A lysine projecting from one of the target's helices marked this binding site, its charged tip and long hydrocarbon stem lying beside a patch of nonpolar side chains from the neighbouring strands. The target was the dinitrogenase iron-molybdenum cofactor biosynthesis domain-containing protein of Methanococcus maripaludis, and the binder was an 88-residue minibinder. All structures here were computed, so every effect on binding is a prediction rather than a measurement.

Target sequence: MKIAVPVFENKICEHFGKTALFLIFELDENYQVVNILRVQNTPCDGNGGGSPAEKLLLENPDVIIYNTMGEKRIETLKDRVKLYHTKTQDIKSALKECIDDTLKTNNK

Starting binder: SAVEEFLERIKGMSYEEKRREVIEFVNDLHIEAVIQAALAVDKALNAAGGKGEKEAKERLRRIIQELKKKYSRLKKRLLKQVDEEANQ

Backbone model:
């Protein structure tokens, strides 16, 4: 399972559309982290800013965690990837919430 | 140490509670270490102006594997200690 998190200053980036870094946490069948992928949306890659969502979707995440996201972007993404809304900015807390939500859904 | 303090905190718990607490404690340390490693690699890559991204990805992959080994060993060691205590 791949969980994507928008990151700013060691926390979840408040506004999804403004994030320059995604961390994608890859979990095994026991929900242990086995890999992390970085997706950076910065001009220093030579392609300009680009769409953060399109670069992220190329990695095929199973879930995108977000704090706030524009309505238009939610409508674009909701049928392509699971969106998990969190109220926390703590990355570890958000991951635990998302994992617990997944376990609750899968065990029903 | 944080492990010694943890062990003291659970000393009076039941066997089943001790096993649960060990698993949660070690998993929490593991996730935190993984997050910090990823953030440190990102900070180093930004300081280098994005140069060496392929090498940074491989370094992070190796760090993640070492952390998995480290915390798997710690979890097994602590669970063995709890199990042996219960069998005495």

The binder's second helix supplied most of the starting interface. Its D28, I31, E32 and I35 gathered around that lysine, target K92, while its V34 and A38 lay against the target's strands and its D42 paired with target R38. From the third helix, binder I64, Q65 and K68 met the strand around target V34. Each variant was made from the running best and compared with it, beginning with this design.

## Variant 1: E32D

E32D shortened a glutamate in the binder's second helix that formed a salt bridge with target K92. The predicted effect was neutral, and the mutation was not kept. Aspartate preserved the bridge and also rested against the lysine, suggesting that either length of acid could reach this flexible partner.

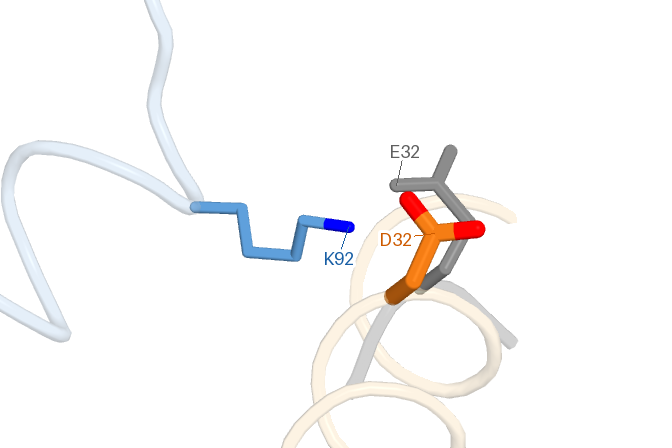
E32D is shown with the old side chain in gray, the new one in orange and target K92 in blue. Dashes in these pictures mark polar contacts in a single prediction; the text follows the consensus of the predictions, so the two can differ.

## Variant 2: I31S

Binder I31, which leaned on target K92 from the second helix, became a small, polar serine. This was expected to hurt, and isoleucine stayed. Serine hydrogen-bonded to target Q32 but did not reach K92. Binder D28 also lost its hold on that lysine, and binder V34 left target F25. An exposed hydrogen bond was probably poor compensation for nonpolar cover over the lysine's stem.

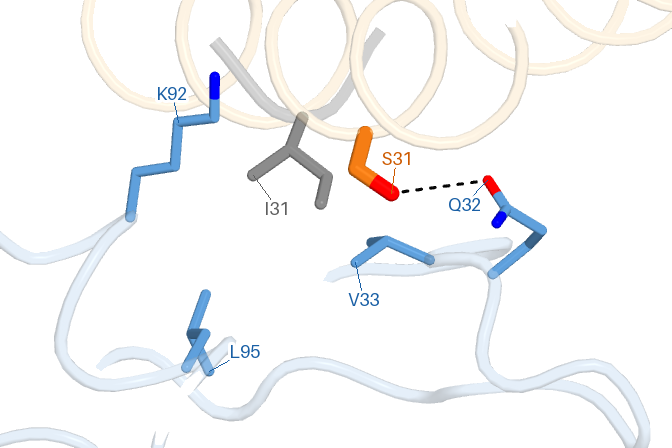
I31S is shown with target Q32, V33, K92 and L95.

## Variant 3: N46H

Far along the second helix, N46H replaced an asparagine that only grazed target Q40. Predicted binding was about the same, so the starting design remained the running best. Histidine found no lasting partner, as might be expected at the rim of the site. Elsewhere, binder H30 gained a hydrogen bond to target Q32 without evident benefit.

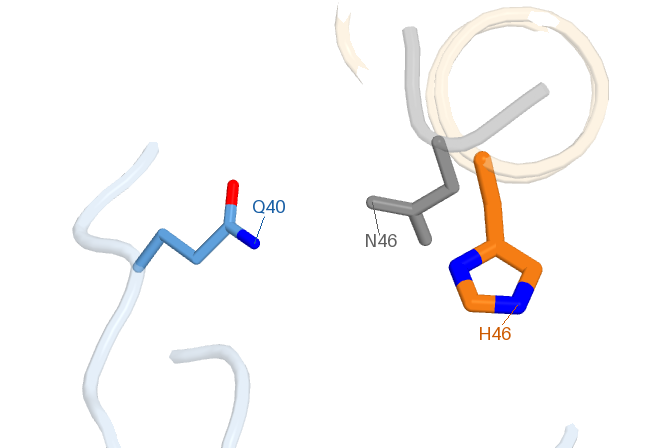
N46H appears beside target Q40.

## Variant 4: L39N

L39N put an amide in place of the second-helix leucine that rested against N10 in a target loop. The variant was a poorer predicted binder and was dropped. Asparagine still touched N10, but binder A38 and D42 lost their contacts with target L23 and L21, respectively, while binder I31 gained contact with target V33 and L95. Leucine's nonpolar bulk may have helped seat the helix, even though its direct partner was polar.

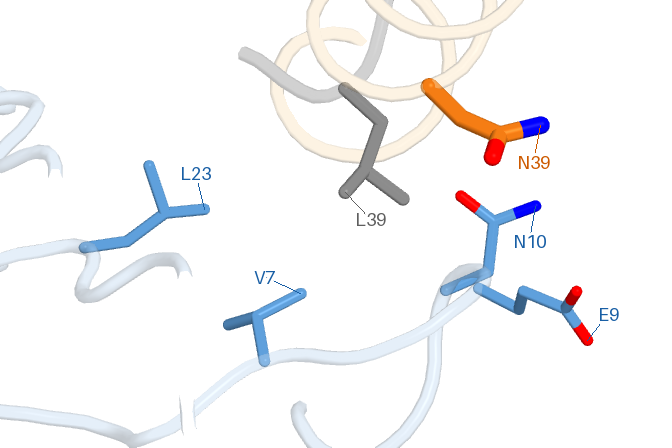
L39N is shown among target V7, E9, N10 and L23.

## Variant 5: G49M

G49M added a long side chain to a binder loop, where glycine had no consistent contact with the target. It was expected neither to help nor to hurt, and was left out. Methionine also failed to engage the target, probably because the loop lay too far away, although binder N27 and H30 picked up hydrogen bonds to target Q32.

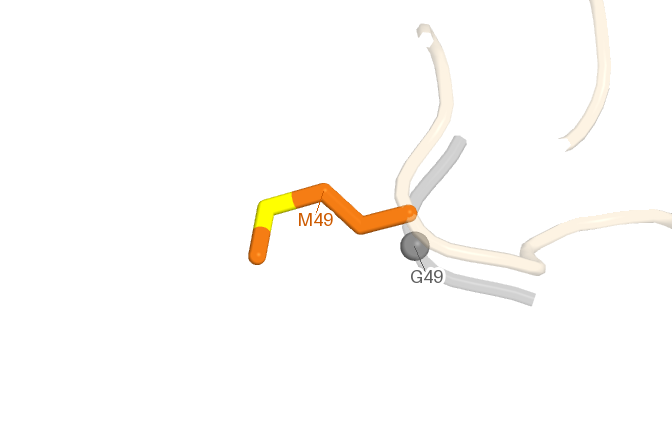
G49M is shown with no target residue near enough to be drawn.

## Variant 6: D28Y/I35Y

D28Y/I35Y placed two tyrosines in the second helix. Binder D28 had formed salt bridges with target K92 and K96, and binder I35 had nestled among target F25, I91 and K92. The predicted effect was strongly negative, and neither mutation was kept. The binder could not be placed reliably on the target, so the new contacts were unknown. Lost charge pairing at 28 and crowding at 35 were both plausible causes, but could not be separated.

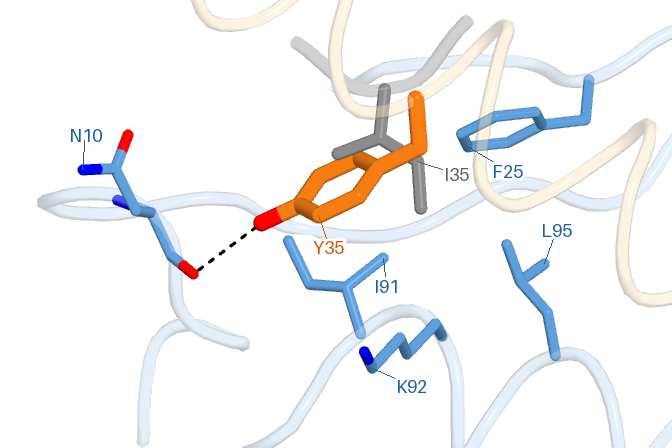
I35Y is shown with target N10, F25, I91, K92 and L95.

## Variant 7: L60I/K68Y

L60I/K68Y altered the third helix, where binder L60 had no regular partner on the target and binder K68 lay against target V34. The pair was expected to help, and this variant became the running best. Tyrosine covered target Q32 as well as V34, while the new isoleucine only brushed target I36. Binder N27 and H30 also hydrogen-bonded to target Q32. A broad ring may have suited this surface better than a flexible lysine, though this comparison alone could not divide the credit.

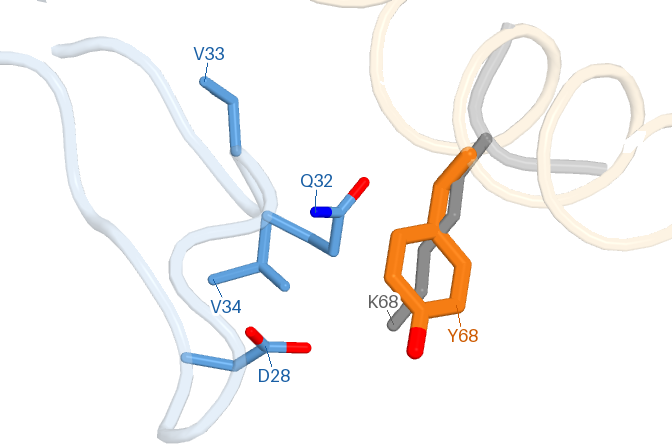
K68Y is shown against target D28, Q32, V33 and V34.

## Variant 8: L39Q

With L39Q, the binder leucine next to target N10 became glutamine. The predicted effect was negative, so leucine was retained. Glutamine kept the N10 contact, but binder E32 lost its salt bridge to target K92, and target Q32 traded hydrogen bonds with binder N27 and H30 for ones with S72 and K75. As with asparagine, touching N10 seemed insufficient, perhaps because an amide was a poor match for nearby target V7 and L23.

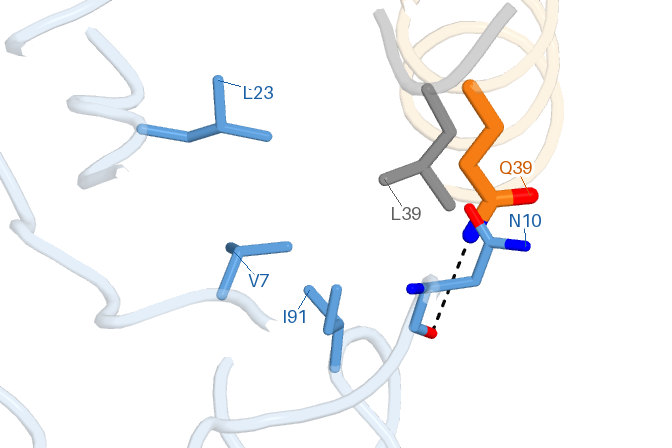
L39Q appears with target V7, N10, L23 and I91.

## Variant 9: L45H

L45H exchanged a second-helix leucine that had only marginal contact with target R38. The result was a comparable predicted binder, and the running best stood. Histidine settled against R38, and binder I60 made fuller contact with target I36. Extra contact at this edge of the interface apparently counted for little.

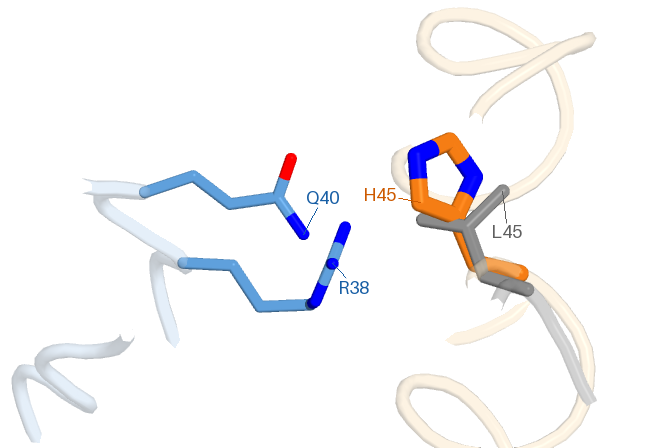
L45H is shown near target R38 and Q40.

## Variant 10: I31V

I31V trimmed a single carbon from the binder isoleucine lying against target K92. This was expected to hurt and was not adopted. Valine still met K92, but binder I35 lost contact with target L95. Together with the serine result, this suggested that position 31 needed isoleucine's reach as well as its nonpolar character.

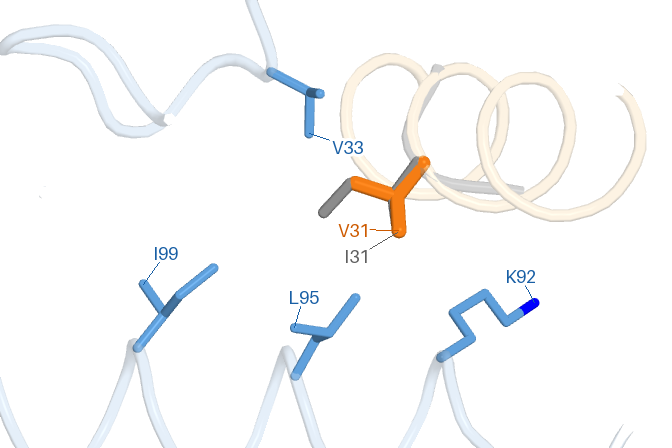
I31V is shown with target V33, K92, L95 and I99.

## Variant 11: I60L

I60L restored the original leucine in the third helix, where isoleucine had been skimming target I36. The variant was a better predicted binder and took over as the running best. Leucine now rested fully against I36, although binder V34 lost contact with target F25. Branching farther from the backbone probably suited both the helix and the approach to I36. Since K68Y was now the only difference from the start, the earlier gain could be assigned to the tyrosine.

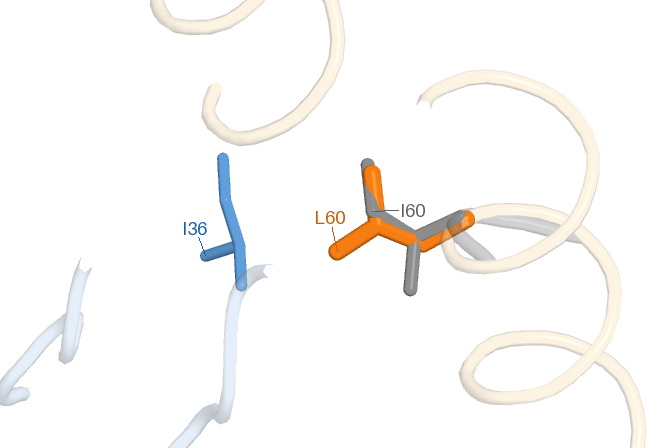
I60L appears next to target I36.

## Variant 12: V34E/L39K

V34E/L39K introduced two charges into the second helix. Binder V34 had sat against target V33 and I36, and binder L39 against target N10. The combination was expected to hurt severely and was discarded. No dependable arrangement of the complex emerged. Stripping water from charged groups to set them against largely nonpolar surface was a likely cost, though either mutation could have dominated.

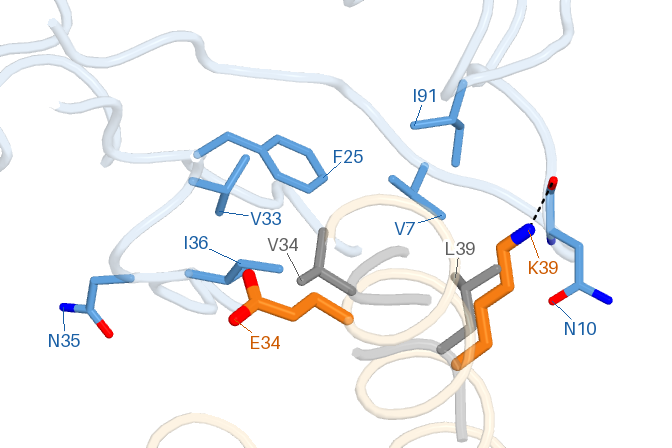
V34E/L39K is shown with target residues including N10, F25, V33 and I36.

## Variant 13: E32R/I35M

E32R/I35M reversed the charge of a binder glutamate paired with target K92 and replaced the isoleucine touching target F25, I91, K92 and L95. This made a far poorer predicted binder, and both mutations were rejected. Arginine lay against K92 with no salt bridge, methionine kept only F25 and I91, and binder D28 lost its bridge to target K96. Charge repulsion and a looser nonpolar fit may both have contributed.

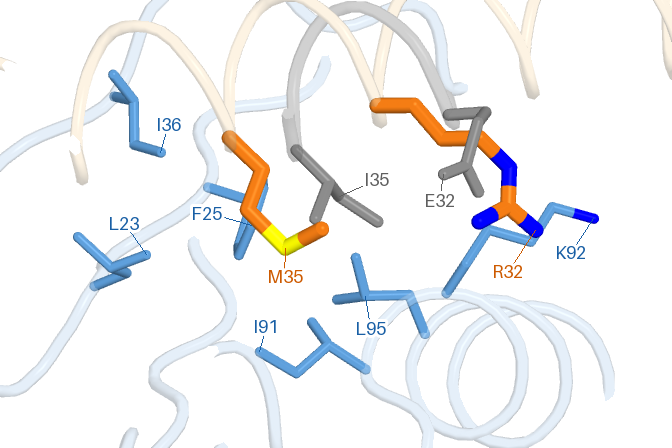
E32R/I35M is shown with target residues including F25, I91, K92 and L95.

## Variant 14: I35V/L45G

I35V/L45G shortened the same binder isoleucine, set among target F25, I91, K92 and L95, and removed the leucine side chain that grazed target R38. The predicted effect was negative, leaving the running best unchanged. Valine reached F25 and I91 but neither K92 nor L95, and glycine had no stable target contact. Binder A38 also parted from target L23. An underfilled pocket could explain the result, as could glycine's tendency to destabilize a helix.

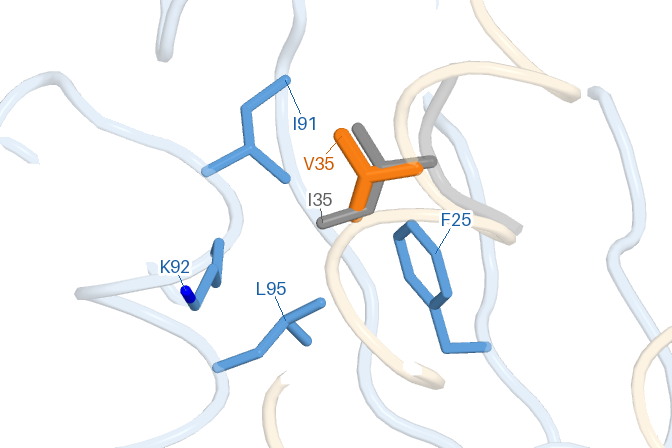
I35V is shown among target F25, I91, K92 and L95.

## Variant 15: L39S

L39S substituted serine for the binder leucine adjoining target N10. It was expected to hurt and was set aside. Serine hardly reached N10, and among other shifts, binder A38 lost target L23 and binder I35 lost target L95. Polar residues of three different lengths had now fallen short here, which pointed to a need for nonpolar bulk.

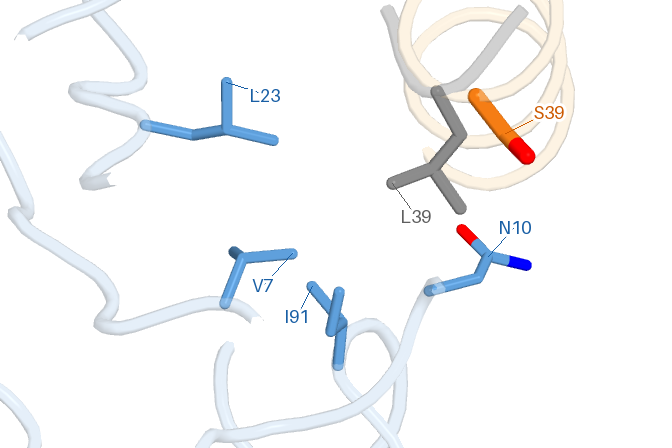
L39S appears with target V7, N10, L23 and I91.

## Variant 16: N27S/V34I

In the second helix, N27S/V34I shortened an asparagine hydrogen-bonded to target Q32 and enlarged the valine facing target V33 and I36. The outcome was a poorer predicted binder, which was not carried forward. Serine lost the hydrogen bond. Isoleucine kept valine's partners, yet binder D28 and E32 both lost their salt bridges to target K92. Added bulk at binder position 34 might have nudged the helix, but a cost from N27S could not be excluded.

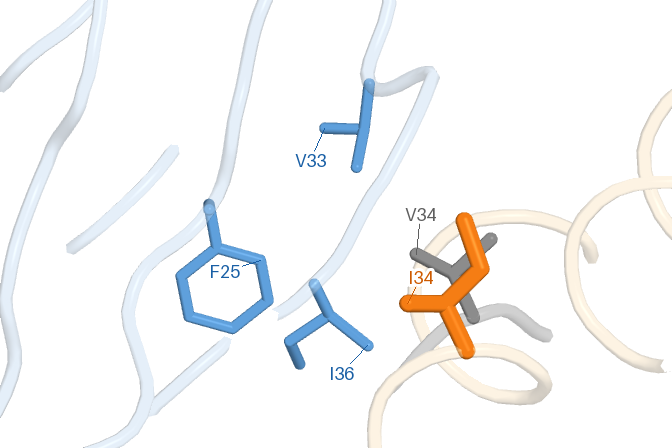
Binder V34I is shown against target F25, V33 and I36.

## Variant 17: N27T/L45E

N27T/L45E changed the binder asparagine bonded to target Q32 together with the leucine at the fringe of target R38. Their joint predicted effect was negative, and neither was retained. Glutamate formed a salt bridge with R38, but threonine had no persistent partner, binder A38 lost target I36, and binder I64 lost target V34. A peripheral charge pair apparently did not offset these losses, though which mutation caused the decline remained unclear.

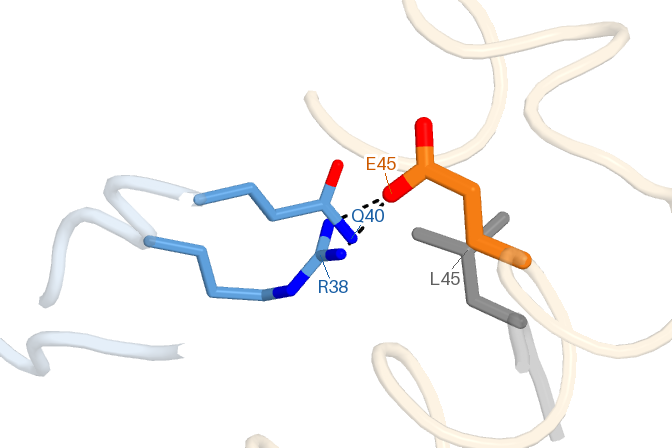
L45E is shown beside target R38 and Q40.

## Variant 18: E32Y/V34I

E32Y/V34I replaced the binder glutamate bridging to target K92 and the binder valine resting on target V33 and I36. The pair was expected to hurt greatly, so the running best stayed. Tyrosine made no sustained contact, while isoleucine still met V33 and I36. Binder D28 lost its bridge to K92 too, binder I35 left target L95, and binder I64 left target V34. Both variants containing V34I had lost the salt bridges to K92, hinting at a tight space, although that mutation was never tested alone.

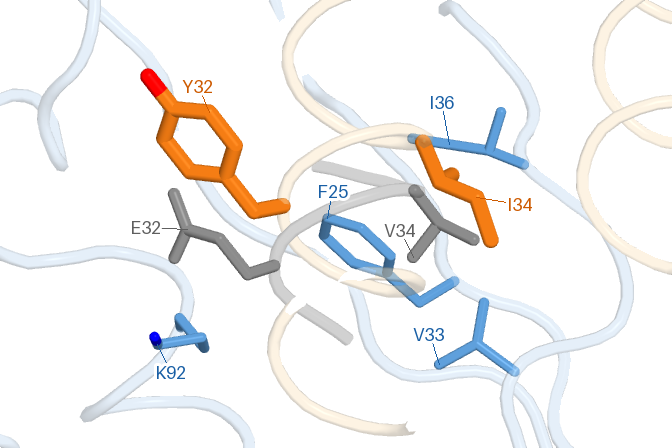
E32Y/V34I is shown with target F25, V33, I36 and K92.

## Variant 19: K57Q

K57Q put a neutral amide in place of a third-helix lysine that had no settled contact with the target. The predicted effect was positive, and the variant became the running best. Glutamine hydrogen-bonded to the backbone of target I36 and R38 and lay against L37, while binder D42 added close contact with R38. An amide can both donate and accept hydrogen bonds, which probably suited the exposed strand backbone. Removing a positive charge near target R38 may also have helped.

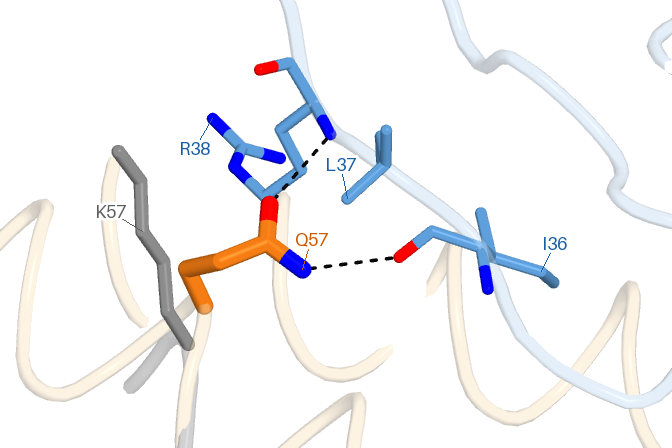
K57Q is shown alongside target I36, L37 and R38.

## The resulting design

The best design overall was variant 19, which differed from the start by K57Q/K68Y and was a far better predicted binder, with a confidently modelled interface.

Final binder: SAVEEFLERIKGMSYEEKRREVIEFVNDLHIEAVIQAALAVDKALNAAGGKGEKEAQERLRRIIQELYKKYSRLKKRLLKQVDEEANQ

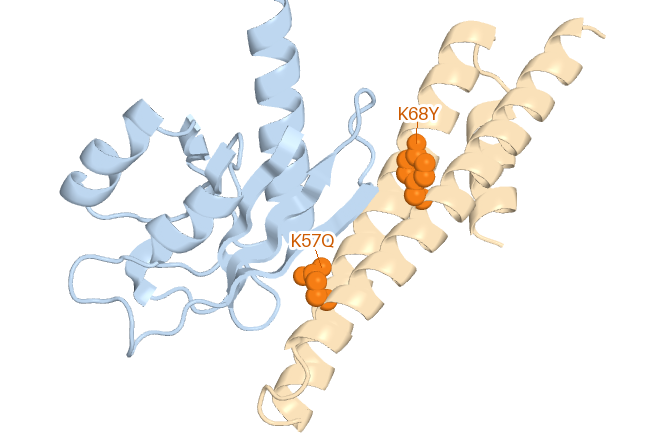
The whole final complex is shown with the target in pale blue, the binder in pale orange and the K57Q/K68Y side chains as orange spheres.

The predictions favored a closely fitted nonpolar face on the binder's second helix: I31 against target K92 and L95, I35 among target F25, I91, K92 and L95, V34 on target V33 and I36, and L39 beside target N10. Acids flanked this face, with binder D28 and E32 pairing with target K92 and binder D42 with target R38. Aspartate served about as well as glutamate at 32. Binder A38, D42 and I64 also lined the interface but were never varied.

On the third helix, the predictions favored glutamine at 57 to bond with the target's strand backbone, leucine over isoleucine at 60 against target I36, and tyrosine at 68. In the final model that tyrosine covered target Q32 and V34 and hydrogen-bonded to target D28. Single mutations at binder positions 45, 46 and 49 made little predicted difference.

The clearest things to avoid were smaller side chains at binder position 31 and polar ones at 39. With less certainty, because the mutations came in pairs, the predictions also disfavored giving up the acids at 28 and 32, replacing N27 or I35, and adding bulk or charge at binder position 34.